Engineer: The target is a BPSL0761 family protein from the Pseudomonas syringae group: MRPPAEWRASTMTTAYERTRSVIETGGFLARISRDKTLPDRVREQARQLLRHYPTAEAVRLAGRCEAIRQVEV

The starting antibody Fv, numbered sequentially along each chain, is: VH: QVQLKQSGPGLVQPSQSLSITCTVSGFSLTDYDIHWVRQSPGKGLEWLGLIWAFVFPDYSPAFISRLSISEDNSKSQVFFKMNSLQADDTAIYFCARDTNNIEDSYLDYWGQGTSVTVSS VL: DIVMTQSQKFMSTTVGDRVSITCKASQNIGSDVAWYQQKPGQSPKLLIYSASSRYTGVPDRFTGSGSGTDFTLTISNMQSEDLADYFCQQDYSYPQATFGGGTKLEIK

A model of the two together, with the target as the first chain:
């Protein structure tokens, strides 16, 4: 595995961009879990990650909170 | 009661764009995927793409370069736009609801269709 | 991509007959097939899902069968209102919804 520095989100990432990324990741996991052309192990992993994945509404709320904190700091 | 209502029929000249609005009622777009399918005499039913319950579109590879699907959940509307139409794009265009079952994906409610004619 | 093939484009039948419409998938898709009926001037209607499960409100004379690559929609005791096009659809490779070419029933 690579060091955490390569995983670091850009310091230029806006709250909006992060919010969209999290929502789109949920959609991607849902696609993986439903695409039966993929191996069962991959599909099951996607289902497991989705079990506790936040709703789009919850992600959007967190994004608004992030945007407020970015302006205040 | 579940309904999908589409904008009316269209006459489109070659190279122009097609825009269709699908207005849904009886369910929330945050809970169901909306597919777009067209029907022509020569090609039958063709899947074009969908927009996810998370407002995330996906497109058939054949149409990805000229197709855009978006939505406005506050208005319960899905928007379909296809560019650079040619004569063989003449078809009836449908929006349809995915049941969103984990193990099954089938289209239980369909819009009435929008008849689109592209002059040759 | 998964291809769904309905080899019979037209089928002629009479009221009271038993009609079987076939659909072949290009690969094993288990039971991941839906069948749709489309009457002239109307939108498609879901008849069968998961190869053999009847959708709500669909008459008992419609029966789906098959698994793997070969699927059949059977209409027993054909009625005049069953004049329609019939399409199979795979739901195996989400999100793509690939349809067969259709089979048109003609009553003559």
């Amino acid at each position: 595995m690579r060091p955490p520095a390569e995983w670091r989100a850009s310091t230029m990432t806006t709250a909006y961009e992060r919010t969209r990324s999290v929502i789109e990741t949920g959609g991607f996991l849902a696609r993986i879990s439903r695409d039966k052309t993929l191996p069962d192990r991959v599909r099951e992993q996607a289902r497991q990650l989705l079990r506790h994945y936040p709703t789009a509404e919850a992600v959007r709320l967190a994004g608004r909170c992030e945007a407020i904190r970015q302006v205040e700091v | 009661q579940v309904q999908l209502k589409q904008s009316g029929p269209g006459l489109v000249q070659p190279s122009q764009s097609l825009s269709i609005t699908c207005t849904v009622s009886g369910f929330s777009l945050t809970d169901y995927d909306i597919h777009w399918v067209r029907q022509s005499p020569g090609k039958g039913l063709e899947w074009l793409g969908l927009i996810w319950a998370f407002v995330f579109p996906d497109y058939s590879p054949a149409f990805i370069s000229r197709l855009s699907i978006s939505e406005d959940n506050s208005k319960s509307q899905v928007f379909f736009k296809m560019n650079s139409l040619q004569a063989d794009d003449t078809a009836i265009y449908f929006c349809a609801r995915d049941t969103n079952n984990i193990e099954d994906s089938y289209l239980d409610y369909w819009g009435q269709g929008t008849s689109v004619t592209v002059s040759s | 991509d998964i291809v769904m093939t309905q080899s019979q484009k037209f089928m002629s039948t009479t009221v009271g007959d038993r009609v079987s419409i076939t659909c072949k998938a290009s690969q094993n898709i288990g039971s991941d097939v839906a069948w749709y009926q489309q009457k002239p001037g109307q939108s498609p209607k879901l008849l069968i899902y998961s190869a053999s499960s009847r959708y709500t409100g669909v008459p008992d004379r419609f029966t789906g069968s098959g698994s793997g690559t070969d699927f059949t929609l059977t209409i027993s005791n054909m009625q005049s209102e069953d004049l329609a096009d019939y399409f199979c659809q795979q739901d195996y490779s989400y999100p793509q919804a690939t349809f067969g070419g259709g089979t048109k029933l003609e009553i003559k």

Analyst: All structures and binding effects discussed here are computed, not measured.

Engineer: What does the first step, VH Phe54Glu + VL Tyr94Lys, do?

Analyst: Phe54 rests against target Ile23; Tyr94 contacts target Arg31 and hydrogen-bonds to Arg34. Predicted binding is unchanged, so the start remains the reference. Glu54 pairs with target Arg60 and Lys94 meets Arg34 and Asp35, perhaps offsetting the lost aromatic contacts.

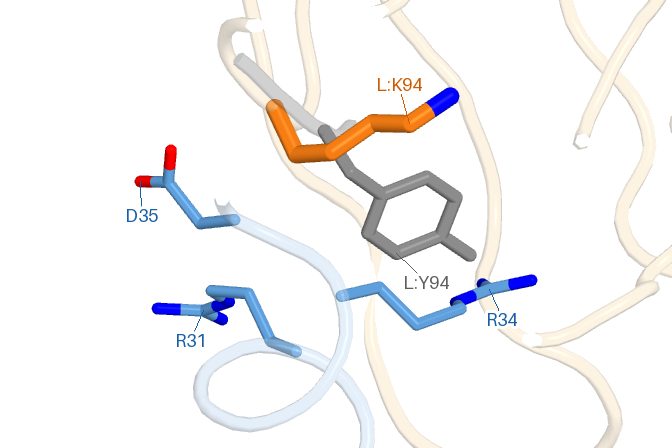
VL Tyr94Lys, old side chain gray and new orange, with target Arg31, Arg34 and Asp35 in blue. Throughout, dashed lines are the polar contacts of just the one model drawn; the text follows the consensus of the predictions, so the two can differ.

Engineer: And VH Asn100Tyr + VL Tyr92Thr?

Analyst: Asn100 grazes target Arg34, while Tyr92 lies against Lys36 and Thr37. The pair is predicted to be neutral. Thr92 keeps the backbone hydrogen bond with target Lys36, which may matter more than the ring.

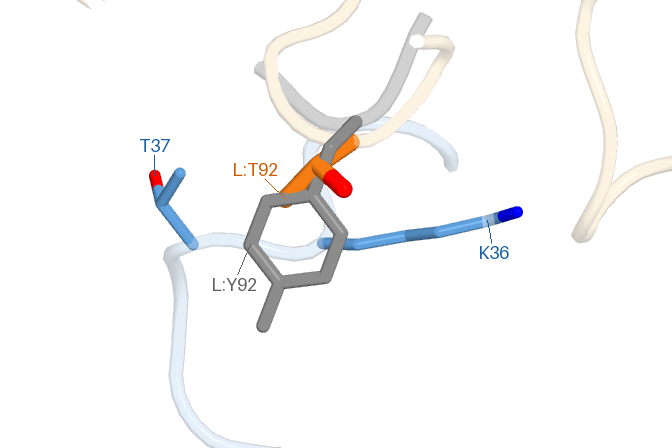
VL Tyr92Thr beside target Lys36 and Thr37.

Engineer: What about VH Asp58Tyr + VL Pro95Gly?

Analyst: Both original residues meet target Arg31, Asp58 through a salt bridge. The variant comes out behind in the prediction and cannot be placed reliably. Losing proline may loosen the loop, but neither substitution is isolated.

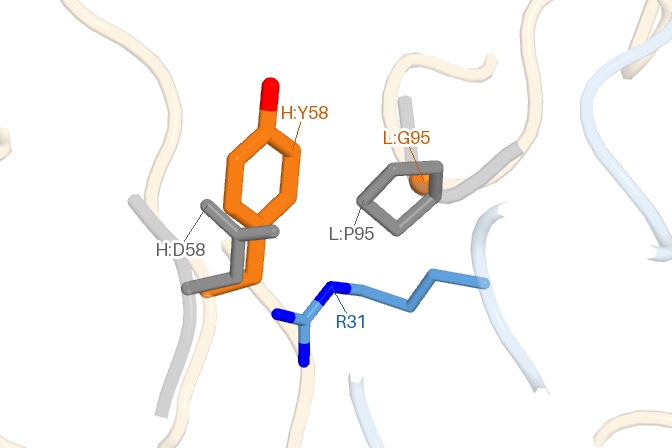
VH Asp58Tyr + VL Pro95Gly around target Arg31.

Engineer: How does VL Ser93Gly + Tyr94Asp fare?

Analyst: Ser93 skims target Asp35 and Thr37, and Tyr94 leans on Arg31 and Arg34. Predicted affinity is lower, with no dependable binding geometry. Repulsion between the new aspartate and target Asp35 is one possibility.

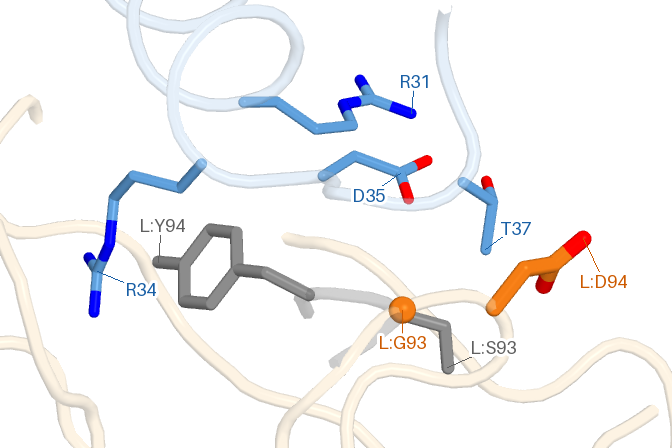
VL Ser93Gly + Tyr94Asp laid onto the reference pose, with target Arg31, Arg34, Asp35 and Thr37.

Engineer: And VH Glu103Asp + Asp104Trp?

Analyst: Glu103 pairs with target Arg43 and bonds through its backbone to Lys36; Asp104 brushes Arg34. Predicted binding is unchanged. Asp103 keeps only the backbone bond and Trp104 stays peripheral, suggesting that this salt bridge is dispensable here.

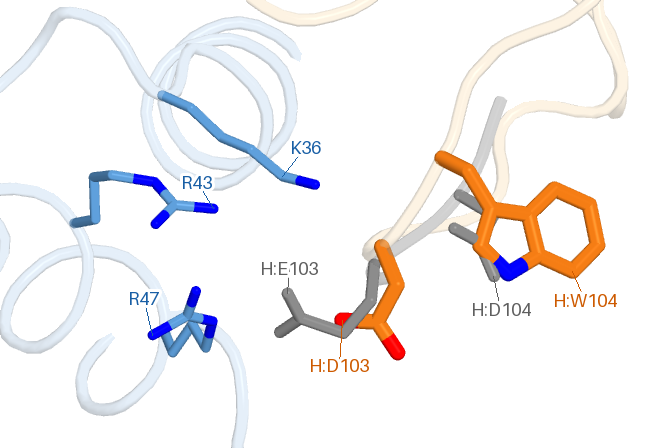
VH Glu103Asp + Asp104Trp near target Lys36, Arg43 and Arg47.

Engineer: What happens with VH Phe56Tyr + Ile102Gln?

Analyst: Phe56 touches target Glu24, and Ile102 touches Arg47. The step comes out level in the prediction. Tyr56 preserves its contact, whereas Gln102 leaves Arg47; a new salt bridge from VH Asp104 to target Lys36 may compensate.

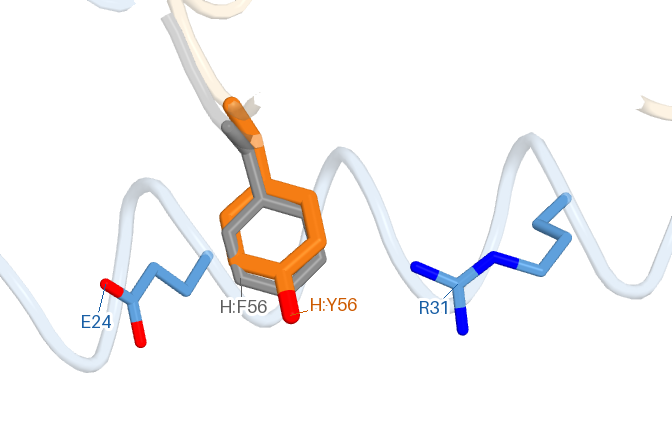
VH Phe56Tyr with target Glu24 and Arg31.

Engineer: And VL Tyr94Ser + Pro95Ser?

Analyst: Both original residues sit against target Arg31, and Tyr94 also engages Arg34. The change is predicted to be deleterious, leaving the pose uncertain. Both steps replacing Pro95 fall behind, hinting that its rigidity matters, though each includes another substitution.

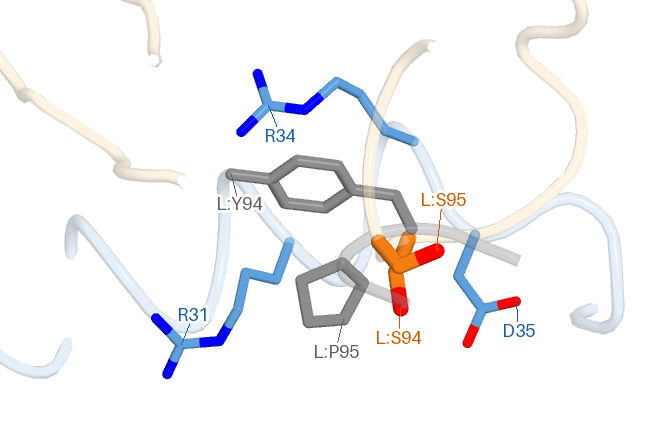
VL Tyr94Ser + Pro95Ser near target Arg31, Arg34 and Asp35.

Engineer: What of VH Phe56Leu + Ile102Leu?

Analyst: These again replace the residues touching target Glu24 and Arg47. Predicted affinity is about the same. Leu56 makes a backbone hydrogen bond to target Arg31, and Leu102 only skims Ser33 and Arg34, so neither original contact seems essential.

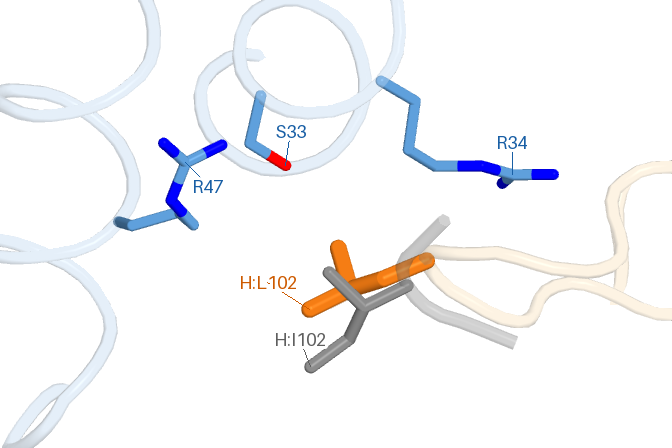
VH Ile102Leu with target Ser33, Arg34 and Arg47.

Engineer: How about VH Asn101Tyr + VL Tyr92Glu?

Analyst: The Asn101 backbone bonds to target Arg34, while Tyr92 bonds to Lys36 and contacts Thr37. The pair is computed to be unfavorable. No trustworthy pose emerges, so contacts cannot explain why.

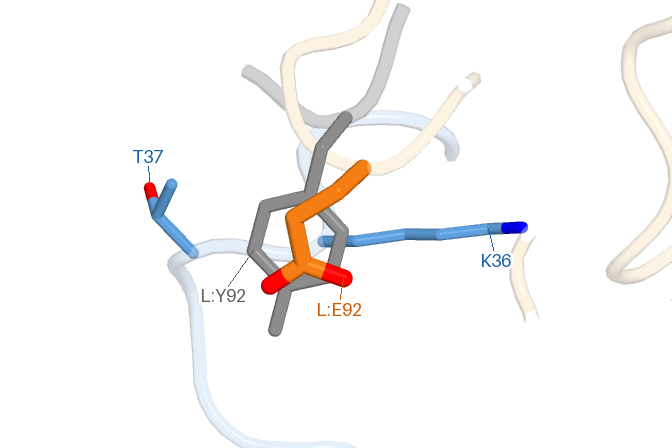
VL Tyr92Glu beside target Lys36 and Thr37.

Engineer: And VH Phe54Trp + Asp58Tyr?

Analyst: Phe54 contacts target Ile23, and Asp58 pairs with Arg31. This is predicted to be neutral. Trp54 reaches target Gly26, Tyr53, Pro54 and Thr55, while Tyr58 lies against Arg31. Tolerance of Tyr58 here points toward VL Pro95Gly as the earlier liability.

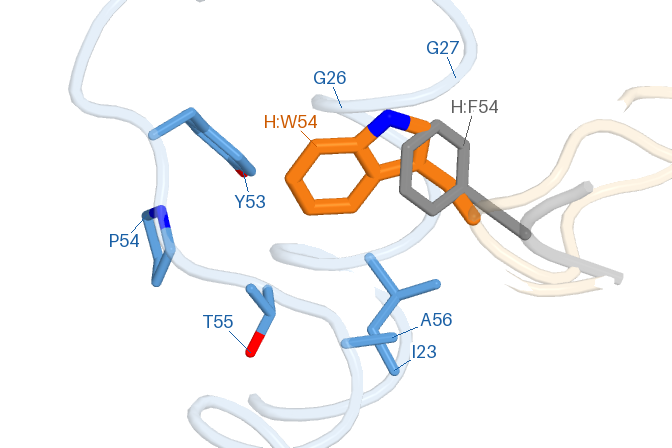
VH Phe54Trp among target Ile23, Gly26, Gly27 and Tyr53 through Ala56.

Engineer: What does VH Asp33Glu + Trp52Gln do?

Analyst: Asp33 pairs with target Arg34, and Trp52 covers Gly27 and Arg31. Predicted binding is unchanged. Gln52 makes little contact, but Glu33 bridges both arginines, possibly balancing the loss.

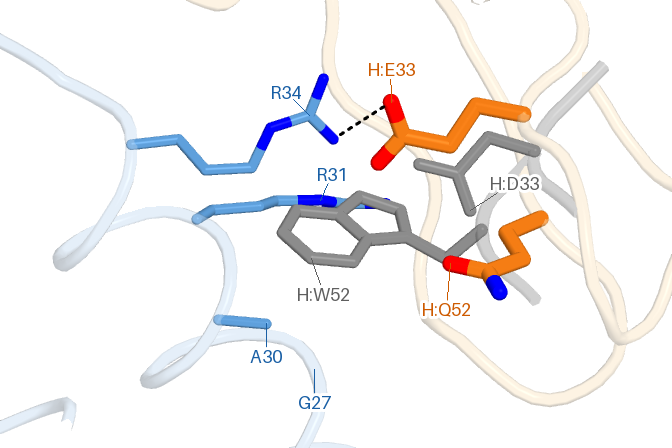
VH Asp33Glu + Trp52Gln with target Gly27, Ala30, Arg31 and Arg34.

Engineer: And VH Phe54Lys + Val55Gly?

Analyst: In CDR-H2, Phe54 touches target Ile23, while Val55 has no lasting contact. Predicted affinity is much higher, and this becomes the reference. The pose shifts: Lys54 hydrogen-bonds to the backbone of target Leu50 and Tyr53, and its own backbone bonds with that of Ala56. VH Phe56 settles onto target Ile23 and Gly26, while VL Tyr94 loses its Arg31 contact and Arg34 hydrogen bond.

Lysine can donate hydrogen bonds to exposed carbonyls at a helix end, and glycine may let the loop bend to deliver it. Neither substitution can be credited alone.

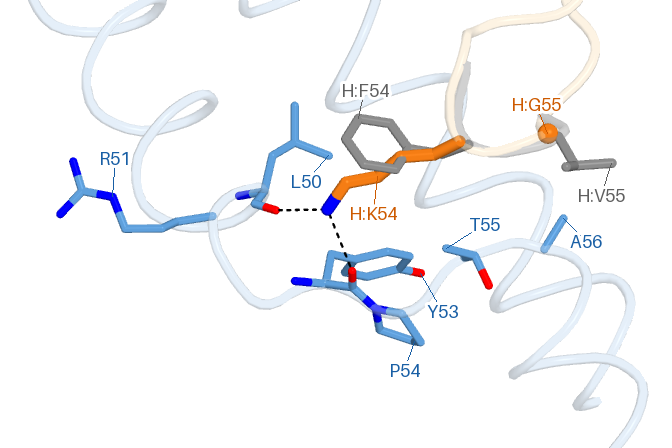
VH Phe54Lys + Val55Gly, the old binder laid onto the new pose, with target Leu50, Arg51 and Tyr53 through Ala56.

Engineer: From that reference, what about VH Asp58Tyr + Asn101Glu?

Analyst: Asp58 pairs with target Arg31, and the Asn101 backbone bonds to Arg34. The step is computed to be neutral and is not kept. Tyr58 rests on Arg31 and Glu101 hardly reaches Arg34, but a backbone bond from VH Asp104 to Arg34 may fill in.

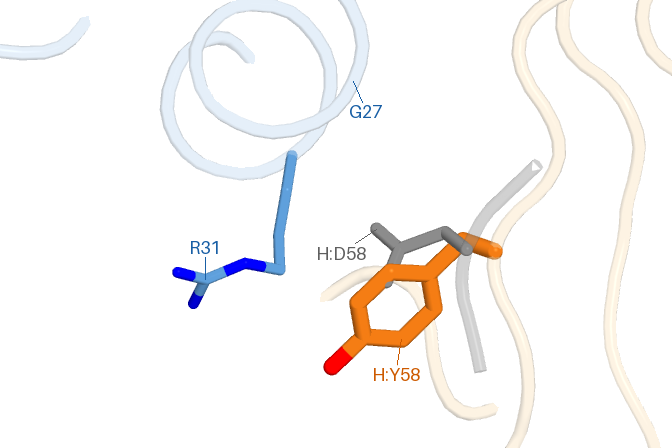
VH Asp58Tyr near target Gly27 and Arg31.

Engineer: And VL Asp32Ser + Tyr94Gly?

Analyst: Asp32 in CDR-L1 forms a salt bridge with target Lys36, and Tyr94 in CDR-L3 leans on Arg34. Predicted binding is improved, making this the reference. Ser32 hydrogen-bonds to Lys36, Gly94 bonds backbone to backbone with Arg34, and VH Glu103 gains salt bridges to target Arg43 and Arg47. With the tyrosine already doing less in this pose, glycine may allow a closer backbone approach, although the two substitutions' effects are not separated.

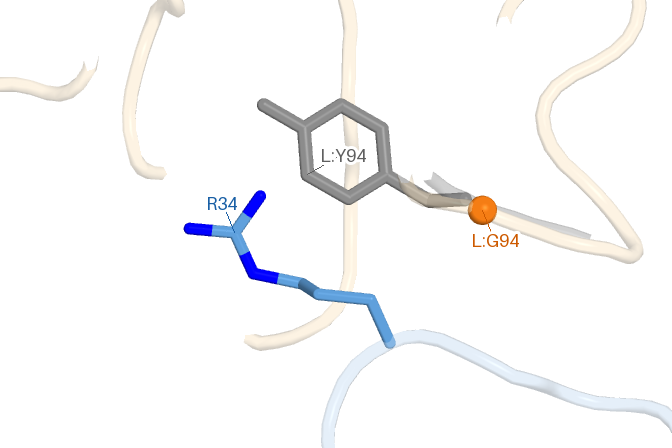
VL Tyr94Gly beside target Arg34.

Engineer: How does VH Asn101Leu + VL Ser93Gly fare?

Analyst: Asn101 now lacks a stable contact, and Ser93 grazes target Arg34, Asp35 and Thr37. Predicted binding is unchanged, so the reference stands. Both replacements remain marginal to the interface, which probably explains the tolerance.

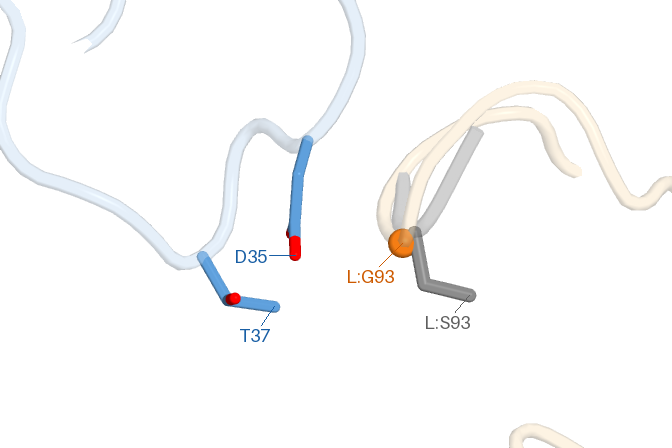
VL Ser93Gly near target Asp35 and Thr37.

Engineer: Which design is best overall?

Analyst: The one carrying VH Phe54Lys + Val55Gly and VL Asp32Ser + Tyr94Gly comes out far ahead of the start in the prediction, with a confidently modelled interface: VH: QVQLKQSGPGLVQPSQSLSITCTVSGFSLTDYDIHWVRQSPGKGLEWLGLIWAKGFPDYSPAFISRLSISEDNSKSQVFFKMNSLQADDTAIYFCARDTNNIEDSYLDYWGQGTSVTVSS VL: DIVMTQSQKFMSTTVGDRVSITCKASQNIGSSVAWYQQKPGQSPKLLIYSASSRYTGVPDRFTGSGSGTDFTLTISNMQSEDLADYFCQQDYSGPQATFGGGTKLEIK

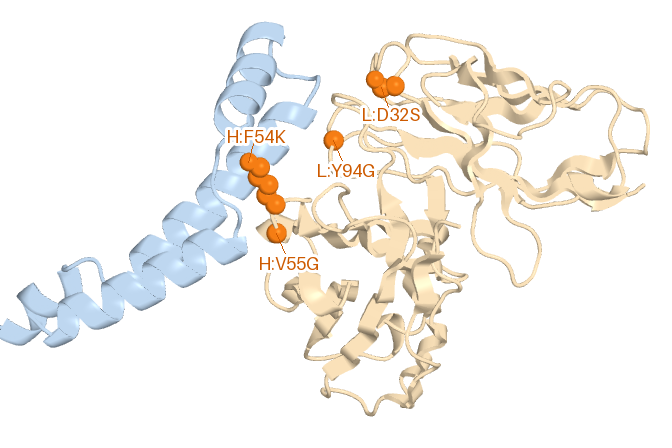
The final complex, target pale blue and binder pale orange, with side chains that differ from the start as orange spheres.

Engineer: What does this target want from a binder?

Analyst: The predictions favor acidic side chains facing its basic ones: VH Asp33 and Asp98 at target Arg34, VH Asp58 at Arg31, VH Glu103 at Arg43 and Arg47, and VH Asp104 and VL Asp91 at Lys36. Some of these appear replaceable, as at VH 58 and 103. Aromatic rings supply the packing, with VH Trp52 against target Ala30, Arg31 and Arg34, VH Phe56 over the patch around Ile23, Gly26 and Tyr53, and VL Tyr92 against Lys36 and Thr37.

Both predicted gains bring hydrogen bonds to the target's backbone. They favor lysine at VH 54 together with glycine at VH 55, and glycine at VL 94 together with serine at VL 32. The predictions argue against replacing VL Pro95 or putting acids at VL 92 or 94, although each caution rests on paired substitutions.